Mutations in a nanobody designed against a bacterial ferredoxin

Target, bacterial ferredoxin: MKEIPPPLPESISVAQQRMVEQLGVRHIRRHVLLCCDQTKPKCCDKQRSLIAWEYLKNRLEDLGLTGQGGVYRTKANCLRVCLGGPIAVVYPEGAWYAACDPPVLERIIQQHLIGGRVVSEHLIHLHPLPDQTAGRQGA

Starting nanobody, numbered sequentially along the chain: EVKLVESGGGLVQPGGSLRLSCAASGSLSDFLFLGWYRQTPGKQRDLVADISKKGNTHYGDSVKGRFTISRDNTKNTVYLQMNSLKPEDTAVYYCYGVQPLLLLYWGQGTQVTVSS

All structures and binding effects described here were computed, and none was measured.

1. With the starting design as the current lead, the N56R mutant was predicted to be about equivalent. N56, in the binder's CDR2, had hydrogen-bonded to target D62 and rested against it, and arginine formed a salt bridge with the same residue. An exposed charge pair often gains little over a neutral hydrogen bond, because both charges must shed some water, which may explain the even trade. The mutation was not kept.

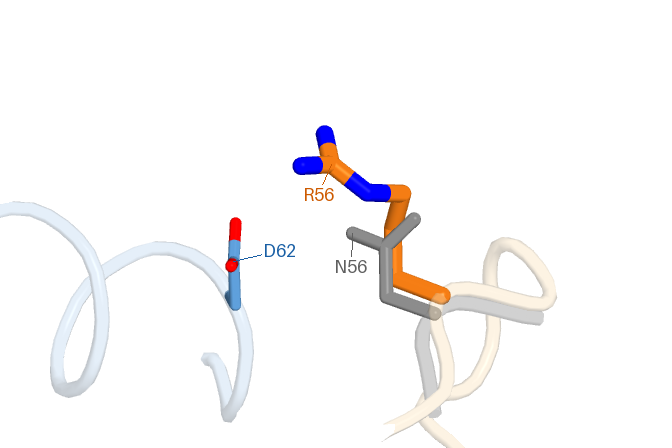
N56R beside target D62, with the old side chain in gray, the new one in orange and the target in blue. The close-ups each come from a single predicted structure, whose polar contacts are dashed; the description keeps to bonds found in a majority of the models.

2. With H58N+P100R, the binder was predicted to hold the target far more loosely. H58 in CDR2 had hydrogen-bonded to target Y55 and R59 and lain against R59 and E106, whereas P100 in CDR3 only grazed target Q68 and G69. The mutant could not be placed reliably on the target. Asparagine may have lacked the reach of the histidine ring, or losing proline may have loosened CDR3, but the two effects could not be separated. Both mutations were dropped.

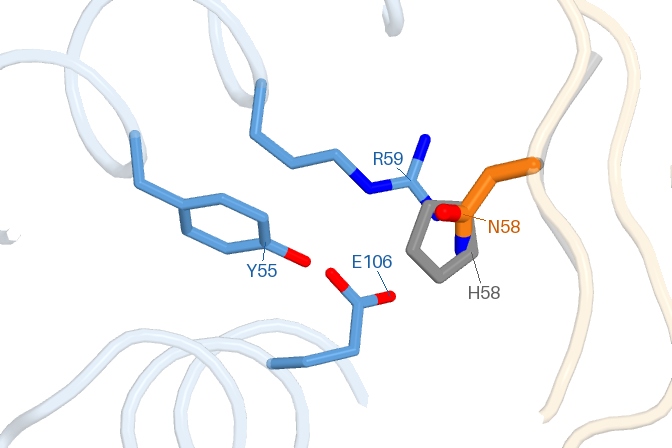
H58N with target Y55, R59 and E106.

3. V98A came out weaker than the current lead in predicted binding. V98 in CDR3 had rested against I114, a hydrophobic residue on a target helix. The mutant gave no dependable model of the complex, but alanine has two fewer methyl groups than valine and probably left that surface less well covered. Valine stayed.

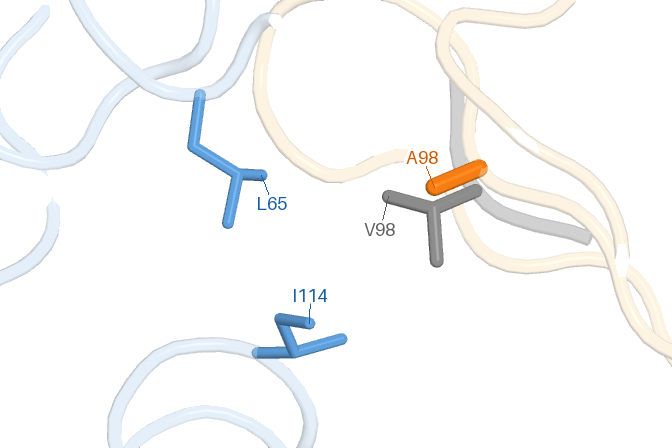
V98A near target L65 and I114.

4. The L32D+Y96V mutant's predicted engagement with the target faded sharply. L32 in CDR1 had covered target G64, and Y96 in CDR3 had hydrogen-bonded to target Q110. Where the new side chains would sit remained uncertain. Aspartate put a charge in place of a nonpolar contact, while valine had no hydroxyl to offer the glutamine. Either change could have caused the loss, and neither was carried forward.

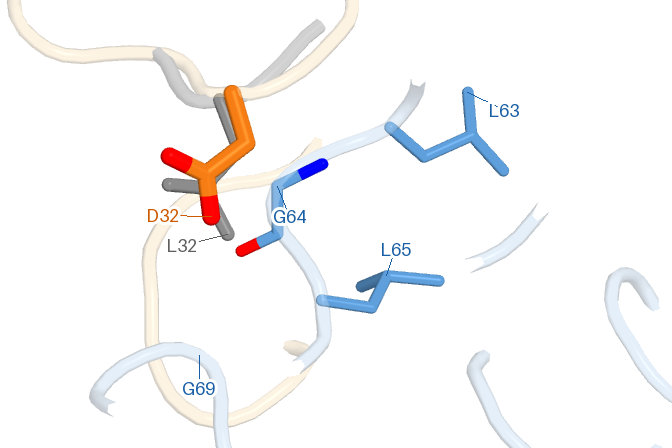
L32D overlaid on the earlier pose, with target L63, G64, L65 and G69.

5. S52D+Y96F was evaluated for its effect on binding, and the prediction was strongly unfavorable. S52 in CDR2 had hydrogen-bonded to the backbone of target D62, and binder Y96 to target Q110. No trustworthy arrangement emerged for the mutant. Phenylalanine kept the ring but lacked the hydrogen-bonding hydroxyl, and aspartate would have brought a negative charge close to the acidic D62. Both were plausible costs, and the current lead stood.

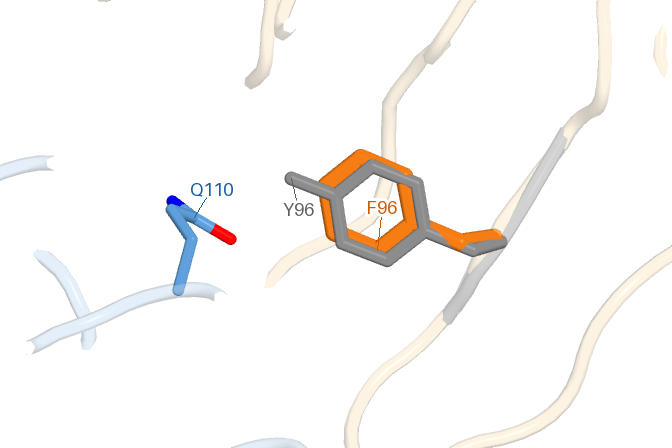
Y96F overlaid on the earlier pose, with target Q110.

6. Carrying L102Y+L104E, the nanobody was expected to be a far weaker binder than the current lead. In CDR3, L102 had nestled against target R29, G70 and V71 while its backbone bonded to that of target G69. Binder L104 only brushed target I114 and G115. The mutant's contacts could not be established. Tyrosine may have been too bulky to preserve the backbone pairing, or glutamate may have been poorly suited to the nonpolar neighborhood of I114. The pair was discarded.

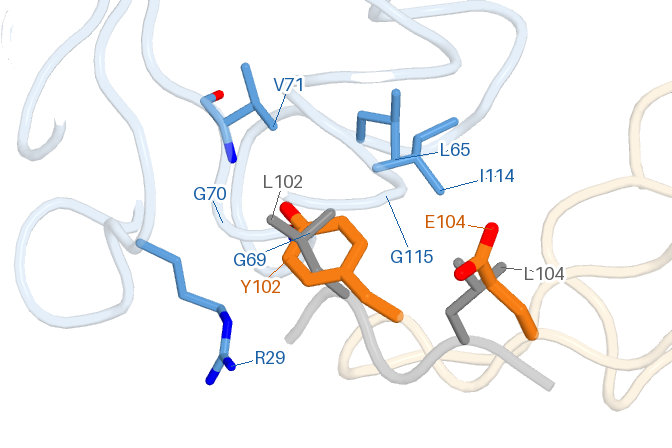
L102Y+L104E with target R29, G69, G70, V71, I114 and G115.

7. Against the current lead, N56Y+H58L was computed to be far worse. These CDR2 positions had supplied polar contacts, from N56 to target D62 and from H58 to target Y55 and R59. The model found no convincing placement for the mutant. A leucine side chain could not have replaced the histidine's hydrogen bonds, and tyrosine may have fitted badly beside D62, although neither mutation was tested alone. Neither was retained.

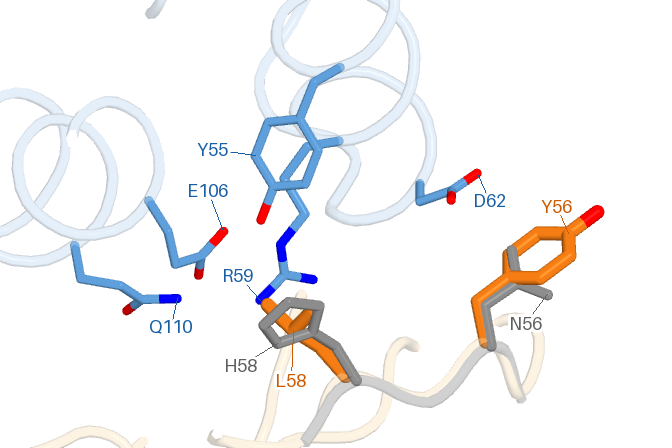
N56Y+H58L overlaid on the earlier pose, with target Y55, R59, D62, E106 and Q110.

8. V98L was predicted to make the binder grip the target far more loosely. The CDR3 valine had met target I114, but with leucine the complex was no longer well defined. Leucine is longer and branches farther from the backbone, so it may have crowded the site. Since alanine had also lost ground, the position seemed to depend on size and shape as well as hydrophobicity. V98 again stayed.

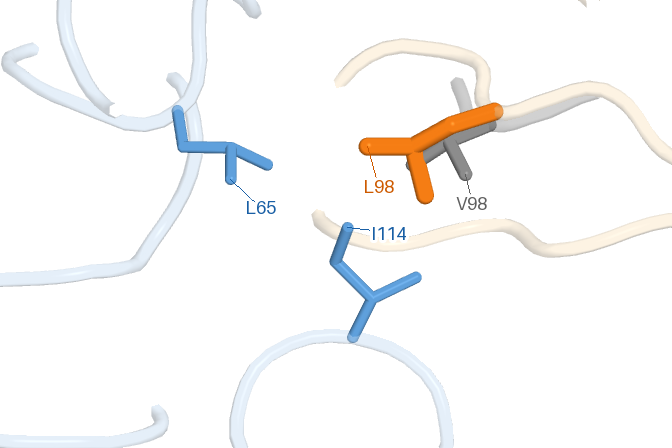
V98L near target L65 and I114.

9. Compared with the current lead, L104W was much weaker in modelled binding. The CDR3 leucine had made only glancing contact with target I114 and G115, so its contacts did not explain a loss this large, and the mutant offered no reliable structure to inspect. One possibility was that the rigid indole ring found no room there or disturbed the loop. Tryptophan was not kept.

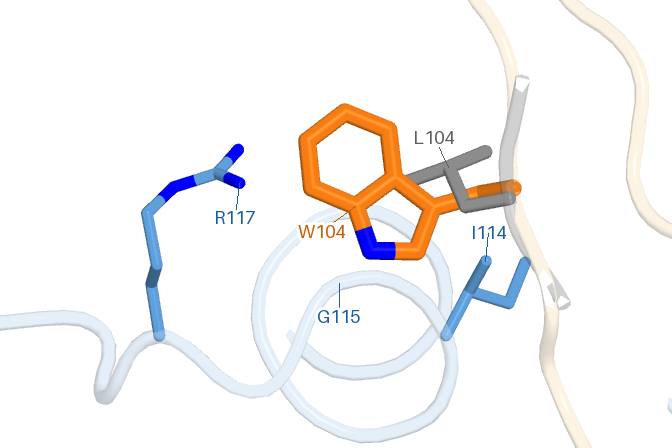
L104W with target I114, G115 and R117.

10. The L32D+L102R mutant's engagement with the target was predicted to fall steeply. Binder L32 had lain on target G64, and binder L102 against target R29, G70 and V71. The new contacts were unresolved, but arginine would have brought a positive charge near the already positive R29. L32D had now appeared in two much poorer mutants, always with a partner, so its own share remained unknown. The current lead was unchanged.

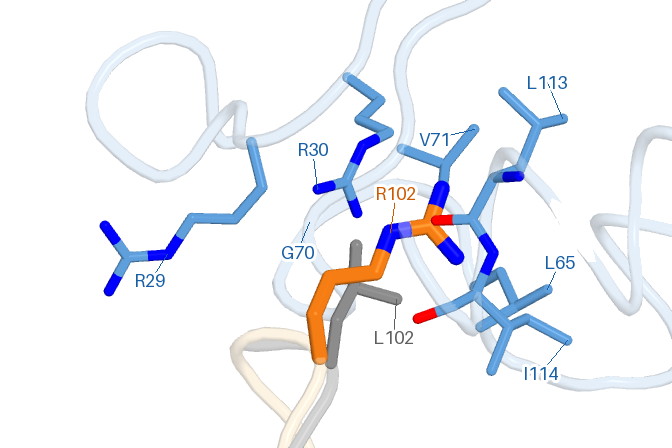
L102R overlaid on the earlier pose, with target R29, R30, G70 and V71.

11. The predicted effect of L101E+L104Q on binding was favorable. In CDR3, L101 had leaned on target H27 and paired its backbone with that of target G69. Glutamate kept the backbone bond, hydrogen-bonded to H27, and lay along target R29 in a salt bridge. Binder Q104 settled against target I114, which leucine had hardly reached, while framework L47 lost its contact with target Q110. Matching an acid to this basic patch was a plausible source of the gain, although the closer fit at 104 may also have contributed. The double mutant became the current lead.

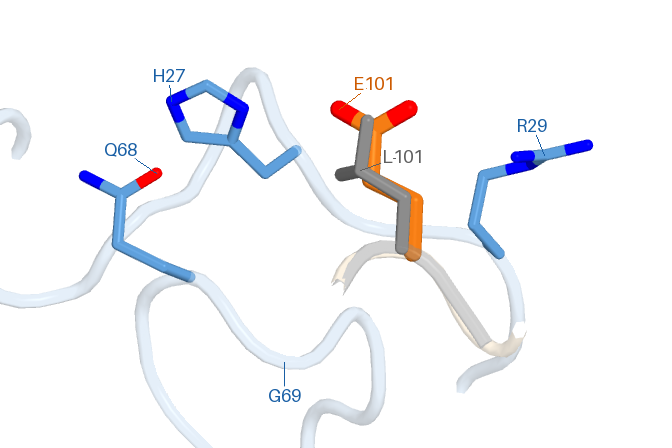
L101E with target H27, R29, Q68 and G69.

12. Carrying D50V+L102K, the nanobody was predicted to be a far weaker binder than the new lead. D50 in CDR2 had formed a salt bridge with target R59, though it also sat near the like charge of target E106. Binder L102 had rested on target R29 and V71. The mutant could not be positioned with confidence. Valine could make no polar side-chain contact, and lysine may have been repelled by R29. Every replacement of L102 had accompanied a large loss, though always alongside another mutation. This pair was dropped too.

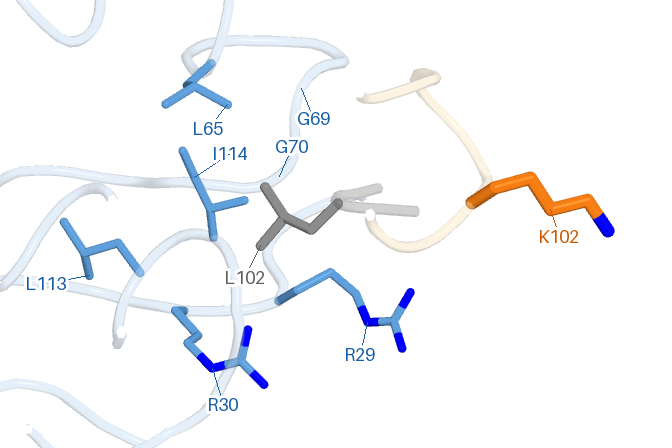
L102K overlaid on the earlier pose, with target R29, R30, G69 and G70.

13. Relative to the current lead, F33K was computed to be far worse. F33 in CDR1 had sat on a hydrophobic patch formed by target L63, L65 and I114. No credible complex emerged with lysine. Burying a charged amine among such side chains strips it of water without supplying a partner, which was the likely penalty. The mutation was rejected.

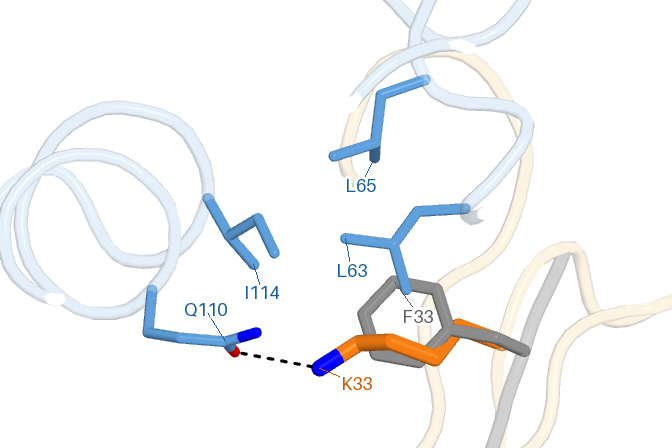
F33K with target L63, L65, Q110 and I114.

14. With F33A, the binder was predicted to hold the target more loosely. Where phenylalanine had spanned target L63, L65 and I114, alanine scarcely reached L63. In the binder's framework, L47 regained contact with target Q110 and Q44 lost its hydrogen bond to target R107. The loss was smaller than with lysine, suggesting that leaving the patch uncovered cost less than placing a charge on it. Alanine was not adopted.

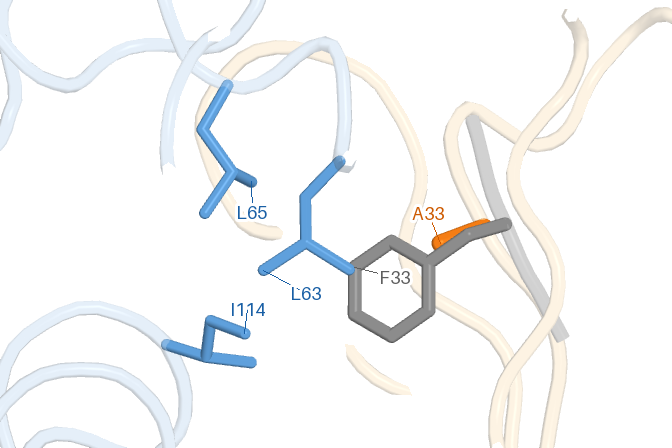
F33A with target L63, L65 and I114.

15. F33I+H58Y was stronger than the current lead in predicted binding. Binder I33 kept hydrophobic contact with target L63 and I114, though not with L65 in this model. Binder H58 had hydrogen-bonded to and leaned on target R59, whereas tyrosine lay against target E106 and Q110. The surroundings shifted as well: the backbone of binder R45 bonded to target R117, binder L47 met target Q110, and binder S52 met target L63. Meanwhile binder Y37 lost its contacts with Q110, and binder Q44 its bond to target R107. Isoleucine apparently supplied the nonpolar bulk that alanine lacked, while tyrosine may have seated the binder better on the helix bearing Q110. Neither could be credited alone, and both entered the current lead.

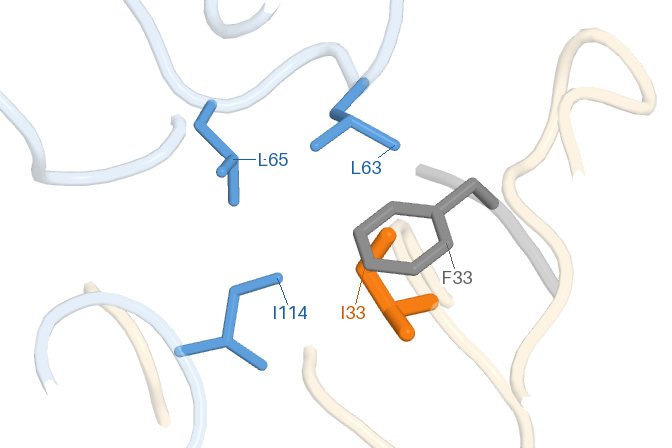
F33I with target L63, L65 and I114.

16. The D50N mutant's engagement with the target was predicted to intensify. In the current lead, D50 of CDR2 no longer made its earlier salt bridge with target R59 and only skimmed target Q110. Asparagine, nearly the same size but neutral, formed a hydrogen bond with Q110. The likely benefit was the exchange of an unpaired charge for an amide able both to donate and to accept hydrogen bonds. D50N was carried forward.

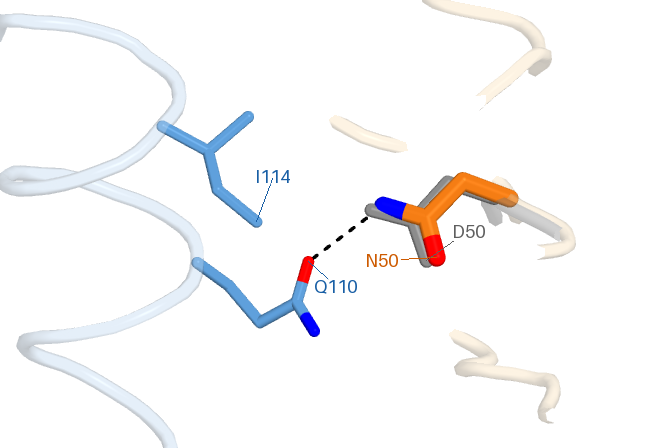
D50N with target Q110 and I114.

17. When S52Y+V98I was evaluated, the predicted effect on binding was unfavorable. Binder Y52 still touched target L63 and gained a hydrogen bond to target Q110, but gave up serine's bond to the backbone of target D62. Binder I98, like valine in the current lead, barely met target I114. Elsewhere, contacts present in the lead's model disappeared between binder I33 and target L65, binder L47 and target Q110, and binder K54 and the backbone of target E61. The larger tyrosine may have pushed these neighbors away, although a cost from isoleucine could not be excluded. Neither mutation was kept.

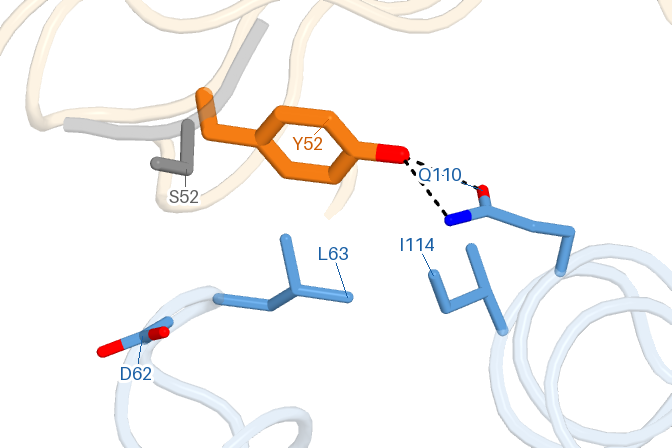
S52Y with target D62, L63, Q110 and I114.

The best design was therefore mutant 16, which carried F33I+D50N+H58Y+L101E+L104Q. It was predicted to bind far better than the starting nanobody, and its interface was modelled with confidence.

Final sequence: EVKLVESGGGLVQPGGSLRLSCAASGSLSDFLILGWYRQTPGKQRDLVANISKKGNTYYGDSVKGRFTISRDNTKNTVYLQMNSLKPEDTAVYYCYGVQPELLQYWGQGTQVTVSS

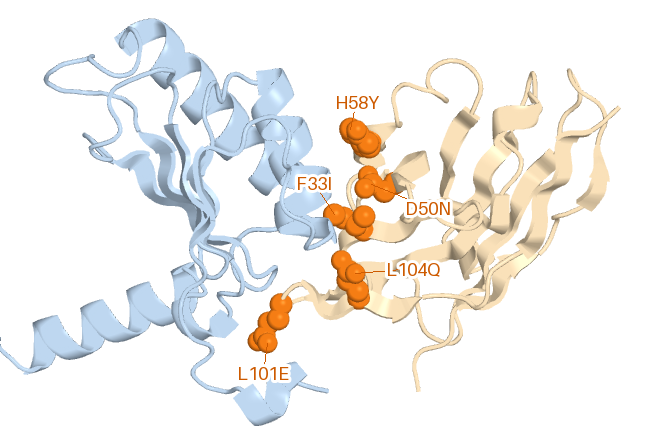
The final complex, with the target in pale blue, the binder in pale orange and the side chains that differ from the start as orange spheres.

Taken together, the predictions favored a binder that matched several neighboring surfaces of the ferredoxin. At the basic patch around target H27 and R29, they favored glutamate at binder position 101 beside leucine at 102, with both backbones bonded to the target loop around G69. Over target L63, L65 and I114, they favored a substantial nonpolar side chain at binder position 33, valine at 98, and glutamine at 104, which bonded to the backbone of I114 in the final model. Along target E106 and Q110, they favored tyrosine at binder position 58 and a neutral amide at 50, supported by framework L47, while the binder's small S52 held the backbone of target D62. Of the retained mutations, only D50N was shown to help as a single change, and only after the salt bridge at that position had gone.

The predictions disfavored lysine or alanine at binder position 33, alanine or leucine at 98, and tryptophan at 104. With less certainty, because the evidence came from paired mutations, they also argued against a positive or aromatic residue at 102, an acid at 32, and the replacement of S52 or Y96.